The starting design is a 66-residue minibinder, two helices joined by a short loop, that lies against an mRNA interferase from the Parcubacteria group.

Target sequence: MYIPDQGDIIYFNFSPSVGREQKGVRPAMVISRDIFNQSSGLAVVCPITSKQKNYPFEVLVEADQIYGFALIDQARAIDYNAREFKFISRAGAALIEEIKAKFISIVS

Starting binder sequence: SVEENLAELHRIARPKVKVILALEAVGEAGRLTPEQKREPVREIERYHRRHMVVRDKFMAAQAAAQ

Computed backbone of the complex, before any changes:
């Protein structure tokens, strides 16, 4: 069946959530590679919000019907077999590279 | 200040991202059993919980400064 791949934009249910984290079914970008996703049954995802807050861990996402801001610092690992999700769209290569670079910059 | 809060946010996010990257490296190198991923997944969730609390504080401080 469908396995999340890096750059995929999916609807994912973030409930239950923590604090003021985005709740409910929200778009999210998969940032982990398919080889990890397949071998682990996990995917690393960043939620996408419609409201820009102009903070350094926001990345503009424009892909087909999706316009929003990926929240790189809210990345988490999800078990995509235990949760419902649905593929929406796929990000371009340049956007994927920008998001990965910002994610890695958190530990640099 | 905004600079101090940003630095703190960066520092708090760092442990979560380190565990994620380490888990990705192991999973890309070979198969992960449920036992192998259990503790890293728990650590990621624990750090995520801490990070979201600090992030909420940062967002409130930013709103007050603007």
């Amino acid at each position: 069946m469908y396995i999340p791949d890096q750059g995929d934009i999916i609807y994912f249910n973030f409930s239950p959530s923590v604090g003021r984290e985005q709740k409910g079914v929200r778009p999210a970008m998969v940032i982990s590679r398919d080889i990890f996703n397949q071998s682990s049954g996990l995917a690393v995802v960043c939620p996408i919000t419609s409201k820009q807050k102009n903070y350094p861990f926001e990345v503009l996402v424009e892909a087909d019907q999706i316009y929003g801001f990926a929240l790189i610092d809210q990345a988490r690992a999800i078990d995509y077999n235990a949760r419902e999700f649905k593929f929406i769209s796929r990000a371009g290569a340049a956007l994927i590279e920008e998001i990965k670079a910002k994610f890695i910059s958190i530990v640099s | 200040s905004v600079e101090e809060n940003l630095a703190e946010l960066h520092r708090i996010a760092r442990p979560k991202v380190k565990v994620i990257l380490a888990l990705e490296a192991v999973g890309e190198a070979g198969r992960l059993t449920p036992e192998q991923k259990r503790e890293p997944v728990r650590e990621i969730e624990r750090y995520h919980r801490r990070h979201m609390v600090v992030r909420d504080k940062f967002m409130a401080a930013q709103a007050a400064a603007q």

The binder's first helix sets Val17, Ile20 and Leu21 against a hydrophobic patch formed by the target's Val44, Ala75, Phe103, Ile106 and Val107, then continues past target Phe36. Its second helix runs from the target's Leu42 and Arg76, over the loop holding Asp73 and Gln74, to Lys53 and Tyr55.

Nothing here is measured: the structures are predictions, and every outcome comes from comparing computed interfaces. Each variant is built on the best design so far, called the parent, and replacements always refer to binder positions.

Q: What happens with G27A and H48D, one in each helix?

A: The variant ranks far worse. Ala27 touches target Phe36, in place of the glycine's backbone hydrogen bond to Ser39. Binder His48 had hydrogen-bonded to target Glu21 and rested against Gln74, whereas Asp48 contacts Arg76 instead. A short, acidic side chain is a poor partner for Glu21, which may explain the drop, though the two replacements are not separated.

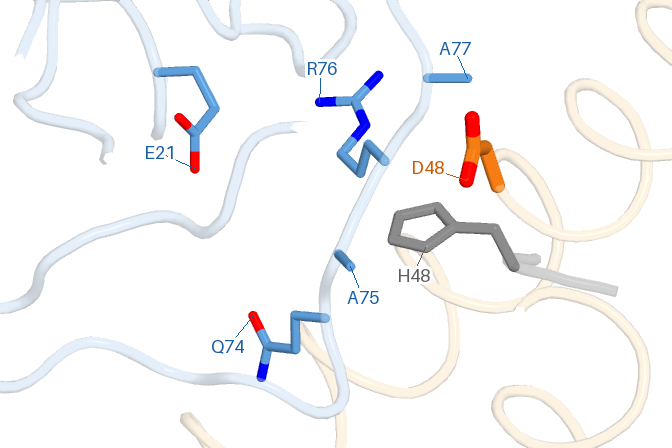
H48D near target Glu21, Gln74 and Arg76, with the old side chain in gray, the new one in orange and target residues in blue. Dashes in these pictures mark polar contacts in a single prediction; some don't hold up in repeat predictions, and the text doesn't count them.

Q: How does the binder fare with H10M, I20M, E24M and H51K?

A: It becomes a much poorer predicted binder, with no reliable placement on the target. In the parent, His10 and His51 hydrogen-bond to the target's backbone, while Ile20 and Glu24 both touch target Val44. These replacements disturb much of the interface at once, so none can be singled out.

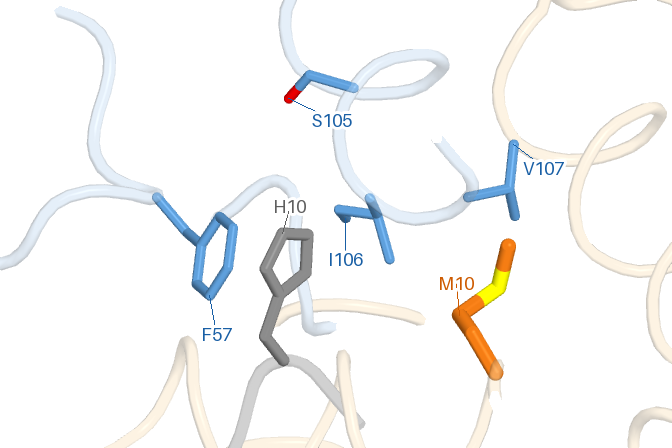
H10M beside target Phe57, Ser105 and Ile106, with the variant laid onto the parent's pose.

Q: What about L21E, R31Y, R49Y and D56Y?

A: Together they are predicted to be highly damaging, and the binding position becomes uncertain. Binder Arg31, in the loop, only grazed the target, while Arg49 and Asp56 met target Val18 and Arg20. Leu21 lay against target Phe103 and Val107, and putting a charge on that oily surface is a plausible cause.

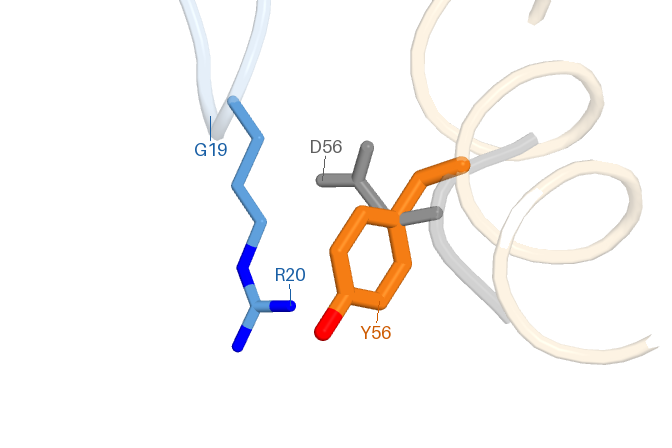
D56Y near target Gly19 and Arg20, with the variant laid onto the parent's pose.

Q: What does H10F do on its own?

A: This variant is expected to be a far weaker binder. His10, in the first helix, sat against target Phe57 and Ile106 and hydrogen-bonded to the backbone of Ser105 and Ile106. Phe10 keeps no consistent contact, and the binder shifts. The site seems to suit a compact, polar ring better than a larger, purely hydrophobic one.

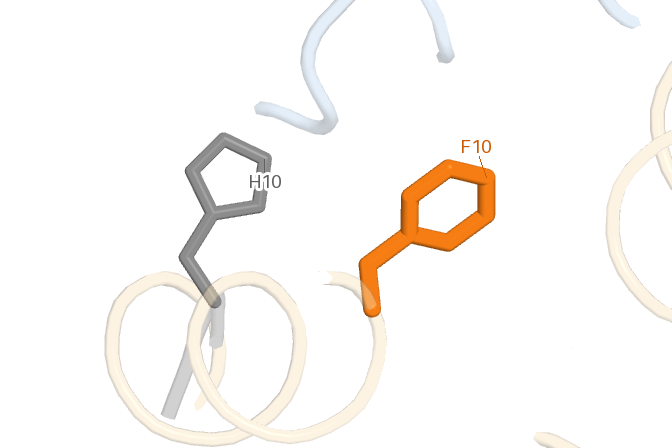
H10F, with the old binder laid onto the new pose and no target residue close enough to draw.

Q: How do K18Y and M59S compare with the parent?

A: They rank much worse, and the complex cannot be modelled with confidence. Binder Lys18 leaned on target Val107, and Met59, far along the second helix, on Lys53 and Tyr55. Tyrosine is less adaptable than lysine, and serine lacks methionine's reach, so either could be responsible.

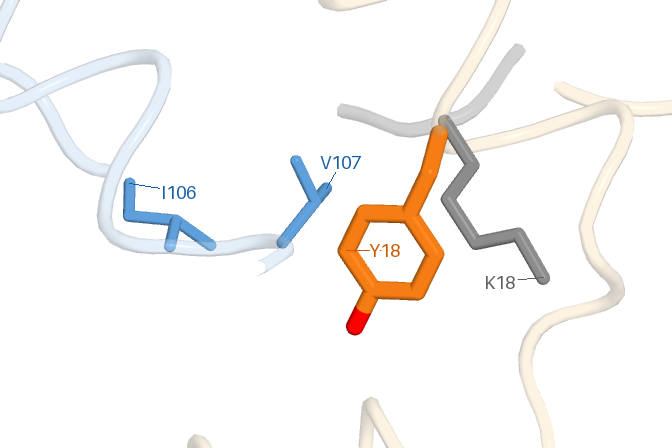
K18Y beside target Ile106 and Val107, with the variant laid onto the parent's pose.

Q: What follows from E28Y with D56R?

A: The result is a far poorer predicted binder with no dependable pose. Binder Glu28 formed a salt bridge with target Arg33, and Asp56 lay against target Arg20. Both arginines lose an acidic neighbor, and Arg20 may now face a like charge, so a charge mismatch is a reasonable inference.

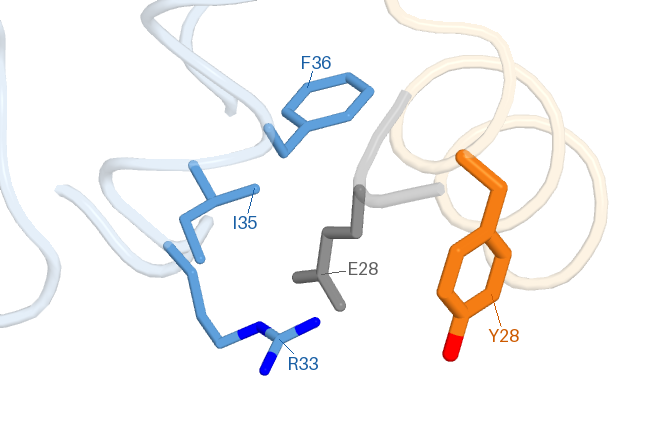
E28Y with target Arg33, Ile35 and Phe36.

Q: And L6D, I20V, D56K and Q62H together?

A: The set is predicted to be severely damaging, again leaving the placement unresolved. Binder Leu6, which touched target Pro56, becomes charged. Ile20 is shortened where it met target Val44, Ala75 and Phe103, and position 56 turns positive beside target Arg20. Gln62 had no regular partner, making the other three the likelier causes.

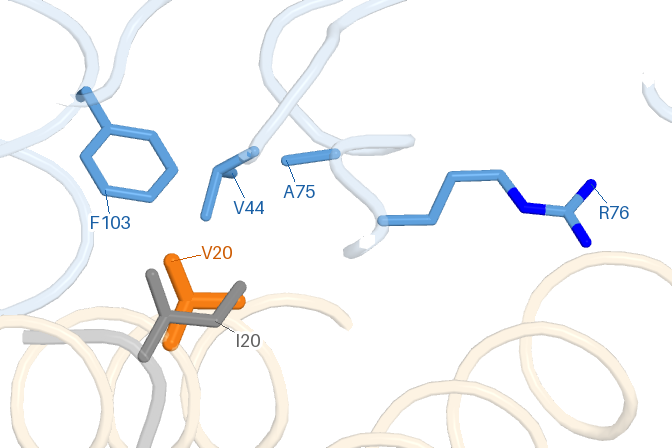
I20V among target Val44, Ala75 and Phe103.

Q: What is the effect of V41M and F58Y in the second helix?

A: The ranking hardly moves, so the parent stays. Met41 keeps valine's contact with target Leu42 and extends to Ala77, while Tyr58 meets target Tyr55 as phenylalanine did. Binder His10 loses its hydrogen bond to target Ile106. Both replacements preserve their contacts, which probably explains the tolerance.

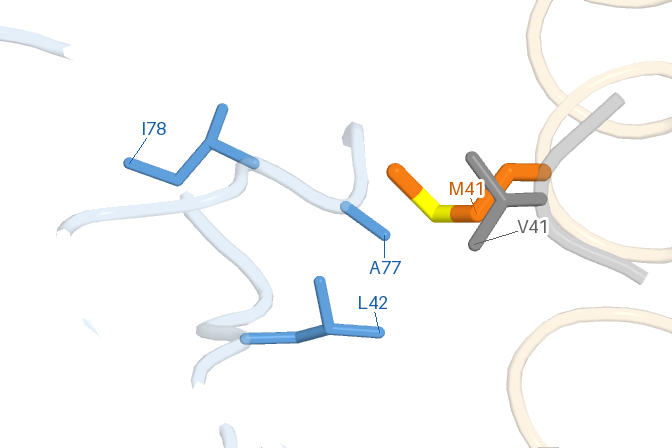
V41M near target Leu42, Ala77 and Ile78.

Q: How do L6V and V17F play out in the first helix?

A: They are predicted to be tolerated, without a gain, and are not kept. Val6 still touches target Pro56. Phe17 retains target Phe103 and Ile106, gives up Val107, and reaches Ile72, Asp73 and Ala75. There appears to be room for a ring here, although the wider contact brings no net benefit in this pair.

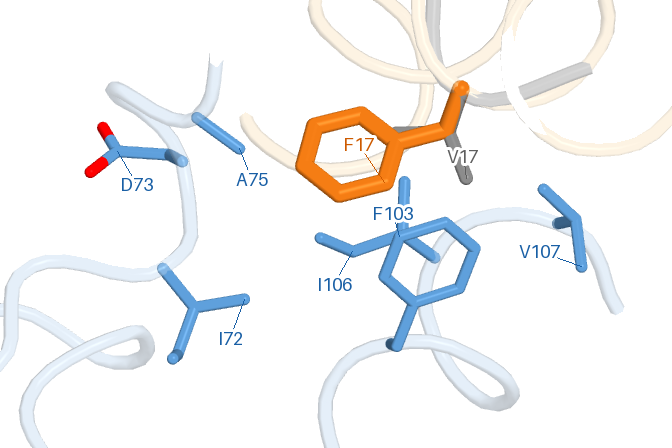
V17F with target Ile72, Asp73, Ala75, Phe103, Ile106 and Val107.

Q: What does H51F do on its own?

A: It ranks better and becomes the parent. His51, in the second helix, touched target Asp73 and hydrogen-bonded to its backbone. Phe51 gives up that bond but lies across both Asp73 and Gln74. Elsewhere, binder Leu6 picks up target Tyr55 and binder Arg55 largely lets go of Gln74. Covering this loop with a flat, nonpolar ring seems to be worth more than the hydrogen bond.

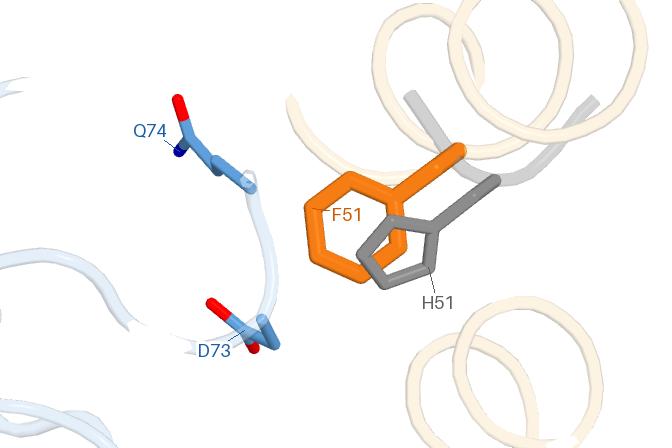
H51F against target Asp73 and Gln74.

Q: What comes of E24M and Q36M?

A: This variant is expected to be a stronger binder, and both replacements carry forward. Met24 keeps the glutamate's contacts with target Phe36 and Val44 and adds Ser32, removing a charge from a largely hydrophobic spot. Binder position 36 has no lasting target contact before or after. That makes Met24 the likelier contributor, although it is not tested alone and was also part of an earlier set that ranked far worse.

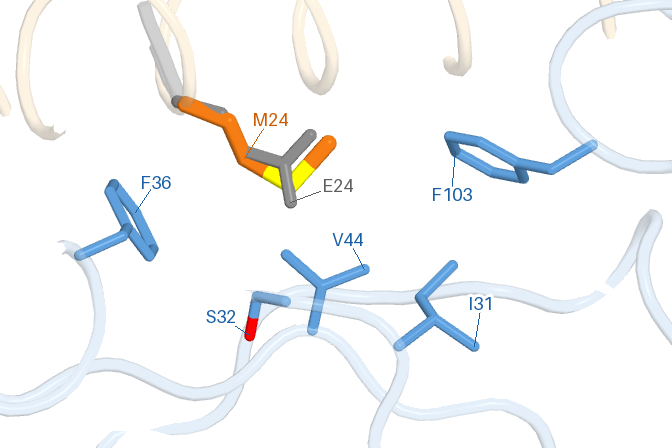
E24M with target Ser32, Phe36 and Val44.

Q: Where do R14K and M24P leave the design?

A: It ranks far below the parent. Binder Arg14 hydrogen-bonded to the backbone of target Ile106, Val107 and Ser108, whereas Lys14 merely touches Ile106. Pro24 trades methionine's contacts for target Arg33, and nearby Ile20 comes away from target Ala75 and Phe103. Proline tends to distort helices, so it may share the blame with the lost bonds.

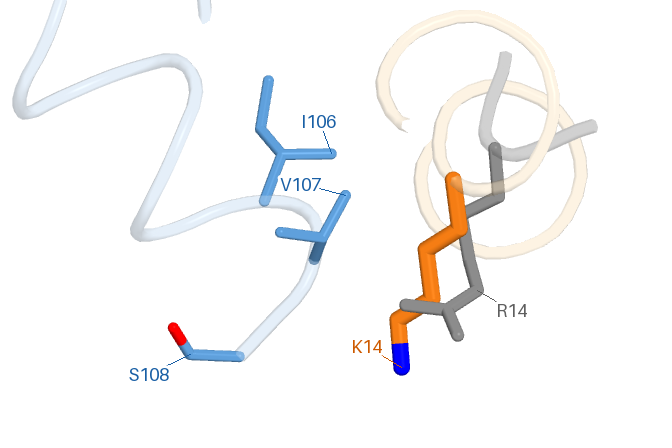
R14K beside target Ile106, Val107 and Ser108.

Q: What happens with L6D, R14M, K37R and F51D?

A: A much weaker binder is expected. Asp6, Met14 and Asp51 all fail to hold the target contacts of the residues they replace. Arg37 only brushes target Ser40, where lysine had bonded to the backbone and touched Leu42. Asp51 may also be repelled by target Asp73, but the losses are too widespread to assign.

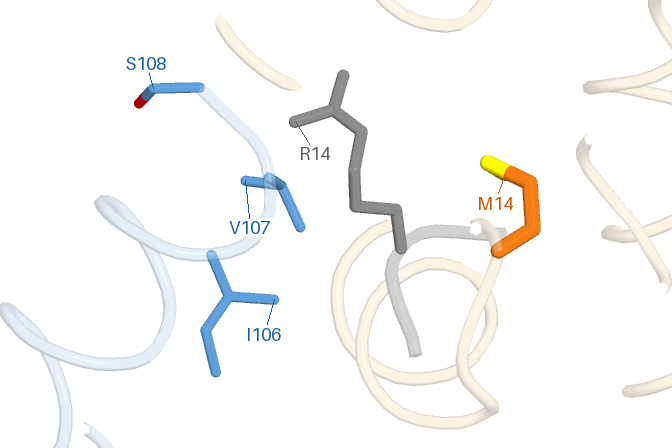
R14M beside target Ile106, Val107 and Ser108.

Q: How about N5Y, K18R, P40F and R55W?

A: This variant ranks far worse. Position 5 stays clear of the target, and Arg18 keeps lysine's contact with target Val107. Phe40 newly meets target Phe36, Leu42 and Val44, and Trp55 reaches Lys53 and Tyr55. However, binder Lys16 loses its hydrogen bonds to the backbone of target Asp73 and Ala75. The added bulk may unseat the first helix, at a cost the new contacts do not repay.

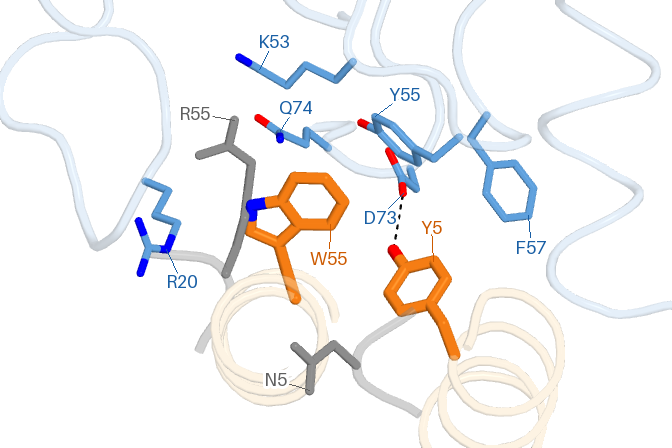
R55W and N5Y, with target residues including Lys53, Tyr55, Phe57 and Gln74.

Q: What do V17I and F51W bring?

A: The pair is predicted to be very damaging. Ile17 and Trp51 touch the same target residues as their predecessors, and although binder Met52 loses target Gln74, contacts appear elsewhere, so the contacts do not explain the drop well. Since position 17 accepted phenylalanine earlier, an oversized ring at 51 is one possibility.

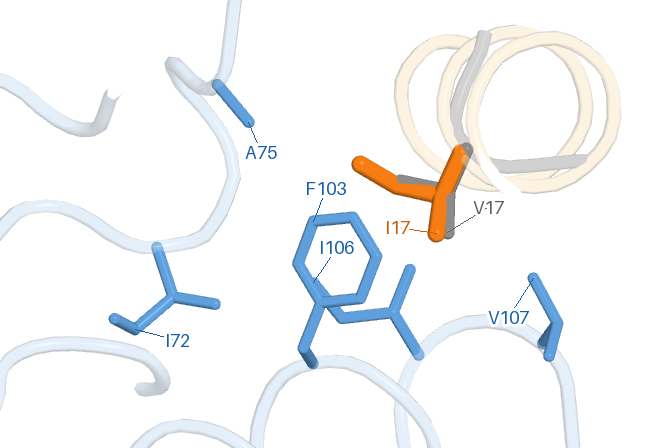
V17I near target Phe103, Ile106 and Val107.

Q: What is the outcome of A13P, K16E, L23F and E45F?

A: They give a far poorer predicted binder that finds no convincing pose. Pro13 interrupts the first helix, and Glu16 cannot donate lysine's hydrogen bonds to the backbone of target Asp73 and Ala75. Phe23 adds bulk beside target Phe36, and Phe45 cannot form the salt bridge with target Arg76. Any of these could contribute.

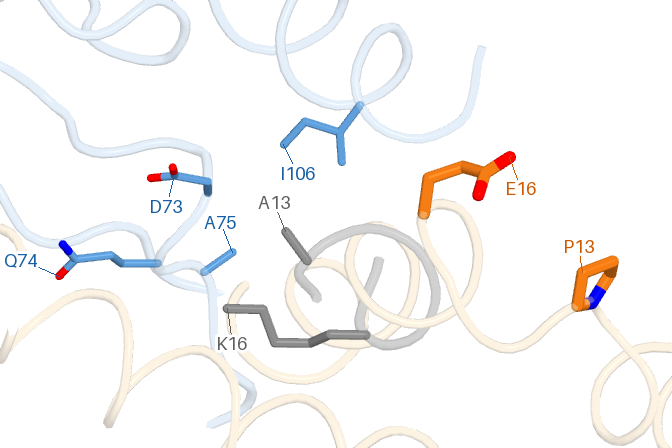
K16E and A13P near target Asp73, Ala75 and Ile106, with the variant laid onto the parent's pose.

Q: How does the binder respond to G27A, P40Y, R55W and A63E?

A: The combination is predicted to be advantageous, and all four are kept. Ala27 settles against target Phe36, which glycine only skimmed. Trp55 lies against target Lys53, Tyr55 and Leu71, where arginine had just brushed Gln74. Tyr40 and Glu63, like the residues they replace, make no persistent target contact.

Better nonpolar packing at 27 and 55 plausibly accounts for the gain, but both replacements also appeared in variants that ranked far worse, so context matters. Unlike the variant with Phe40, this one preserves the hydrogen bonds from binder Lys16.

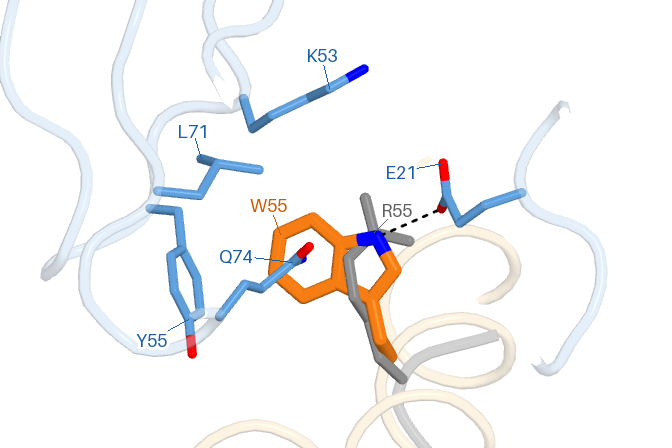
R55W with target Lys53, Tyr55, Leu71 and Gln74.

That variant is the best design overall. It carries E24M, G27A, Q36M, P40Y, H51F, R55W and A63E, ranks far better than the start, and has a confidently predicted interface.

Final binder sequence: SVEENLAELHRIARPKVKVILALMAVAEAGRLTPEMKREYVREIERYHRRFMVVWDKFMAAQEAAQ

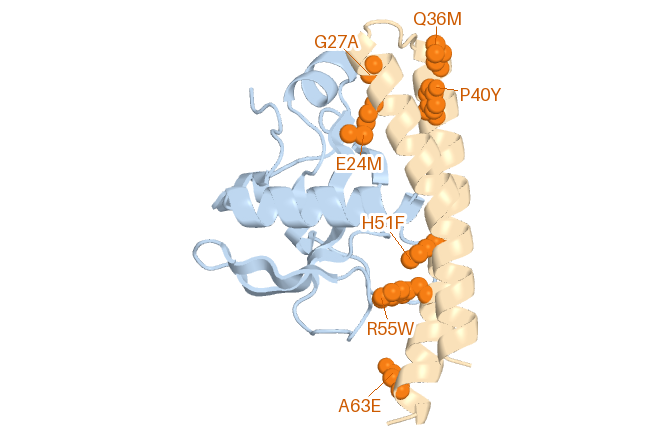
The final complex, with the target in pale blue, the binder in pale orange and side chains that differ from the start as orange spheres.

For this target, the predictions favor a hydrophobic face on an unbroken first helix. Binder Val17, Ile20 and Leu21 cover the patch around target Phe103, while Leu23, Met24 and Ala27 surround target Phe36. On the second helix, they favor phenylalanine at 51 over target Asp73 and Gln74, the one gain traced to a single replacement. In the right setting, tryptophan at 55 also fits against target Lys53, Tyr55 and Leu71.

The best predicted design keeps polar partners around that core. Binder Lys16 and Lys37 bond to the target's backbone, His10 and Arg14 sit by target Ile106, and the acidic Glu28, Glu45 and Asp56 face target Arg33, Arg76 and Arg20 respectively.

The clearest thing to avoid is phenylalanine at binder position 10. On the less certain evidence of combined replacements, the predictions also disfavor prolines in the first helix, acidic residues at 6, 16, 21, 48 or 51, positive charge at 56 and tryptophan at 51.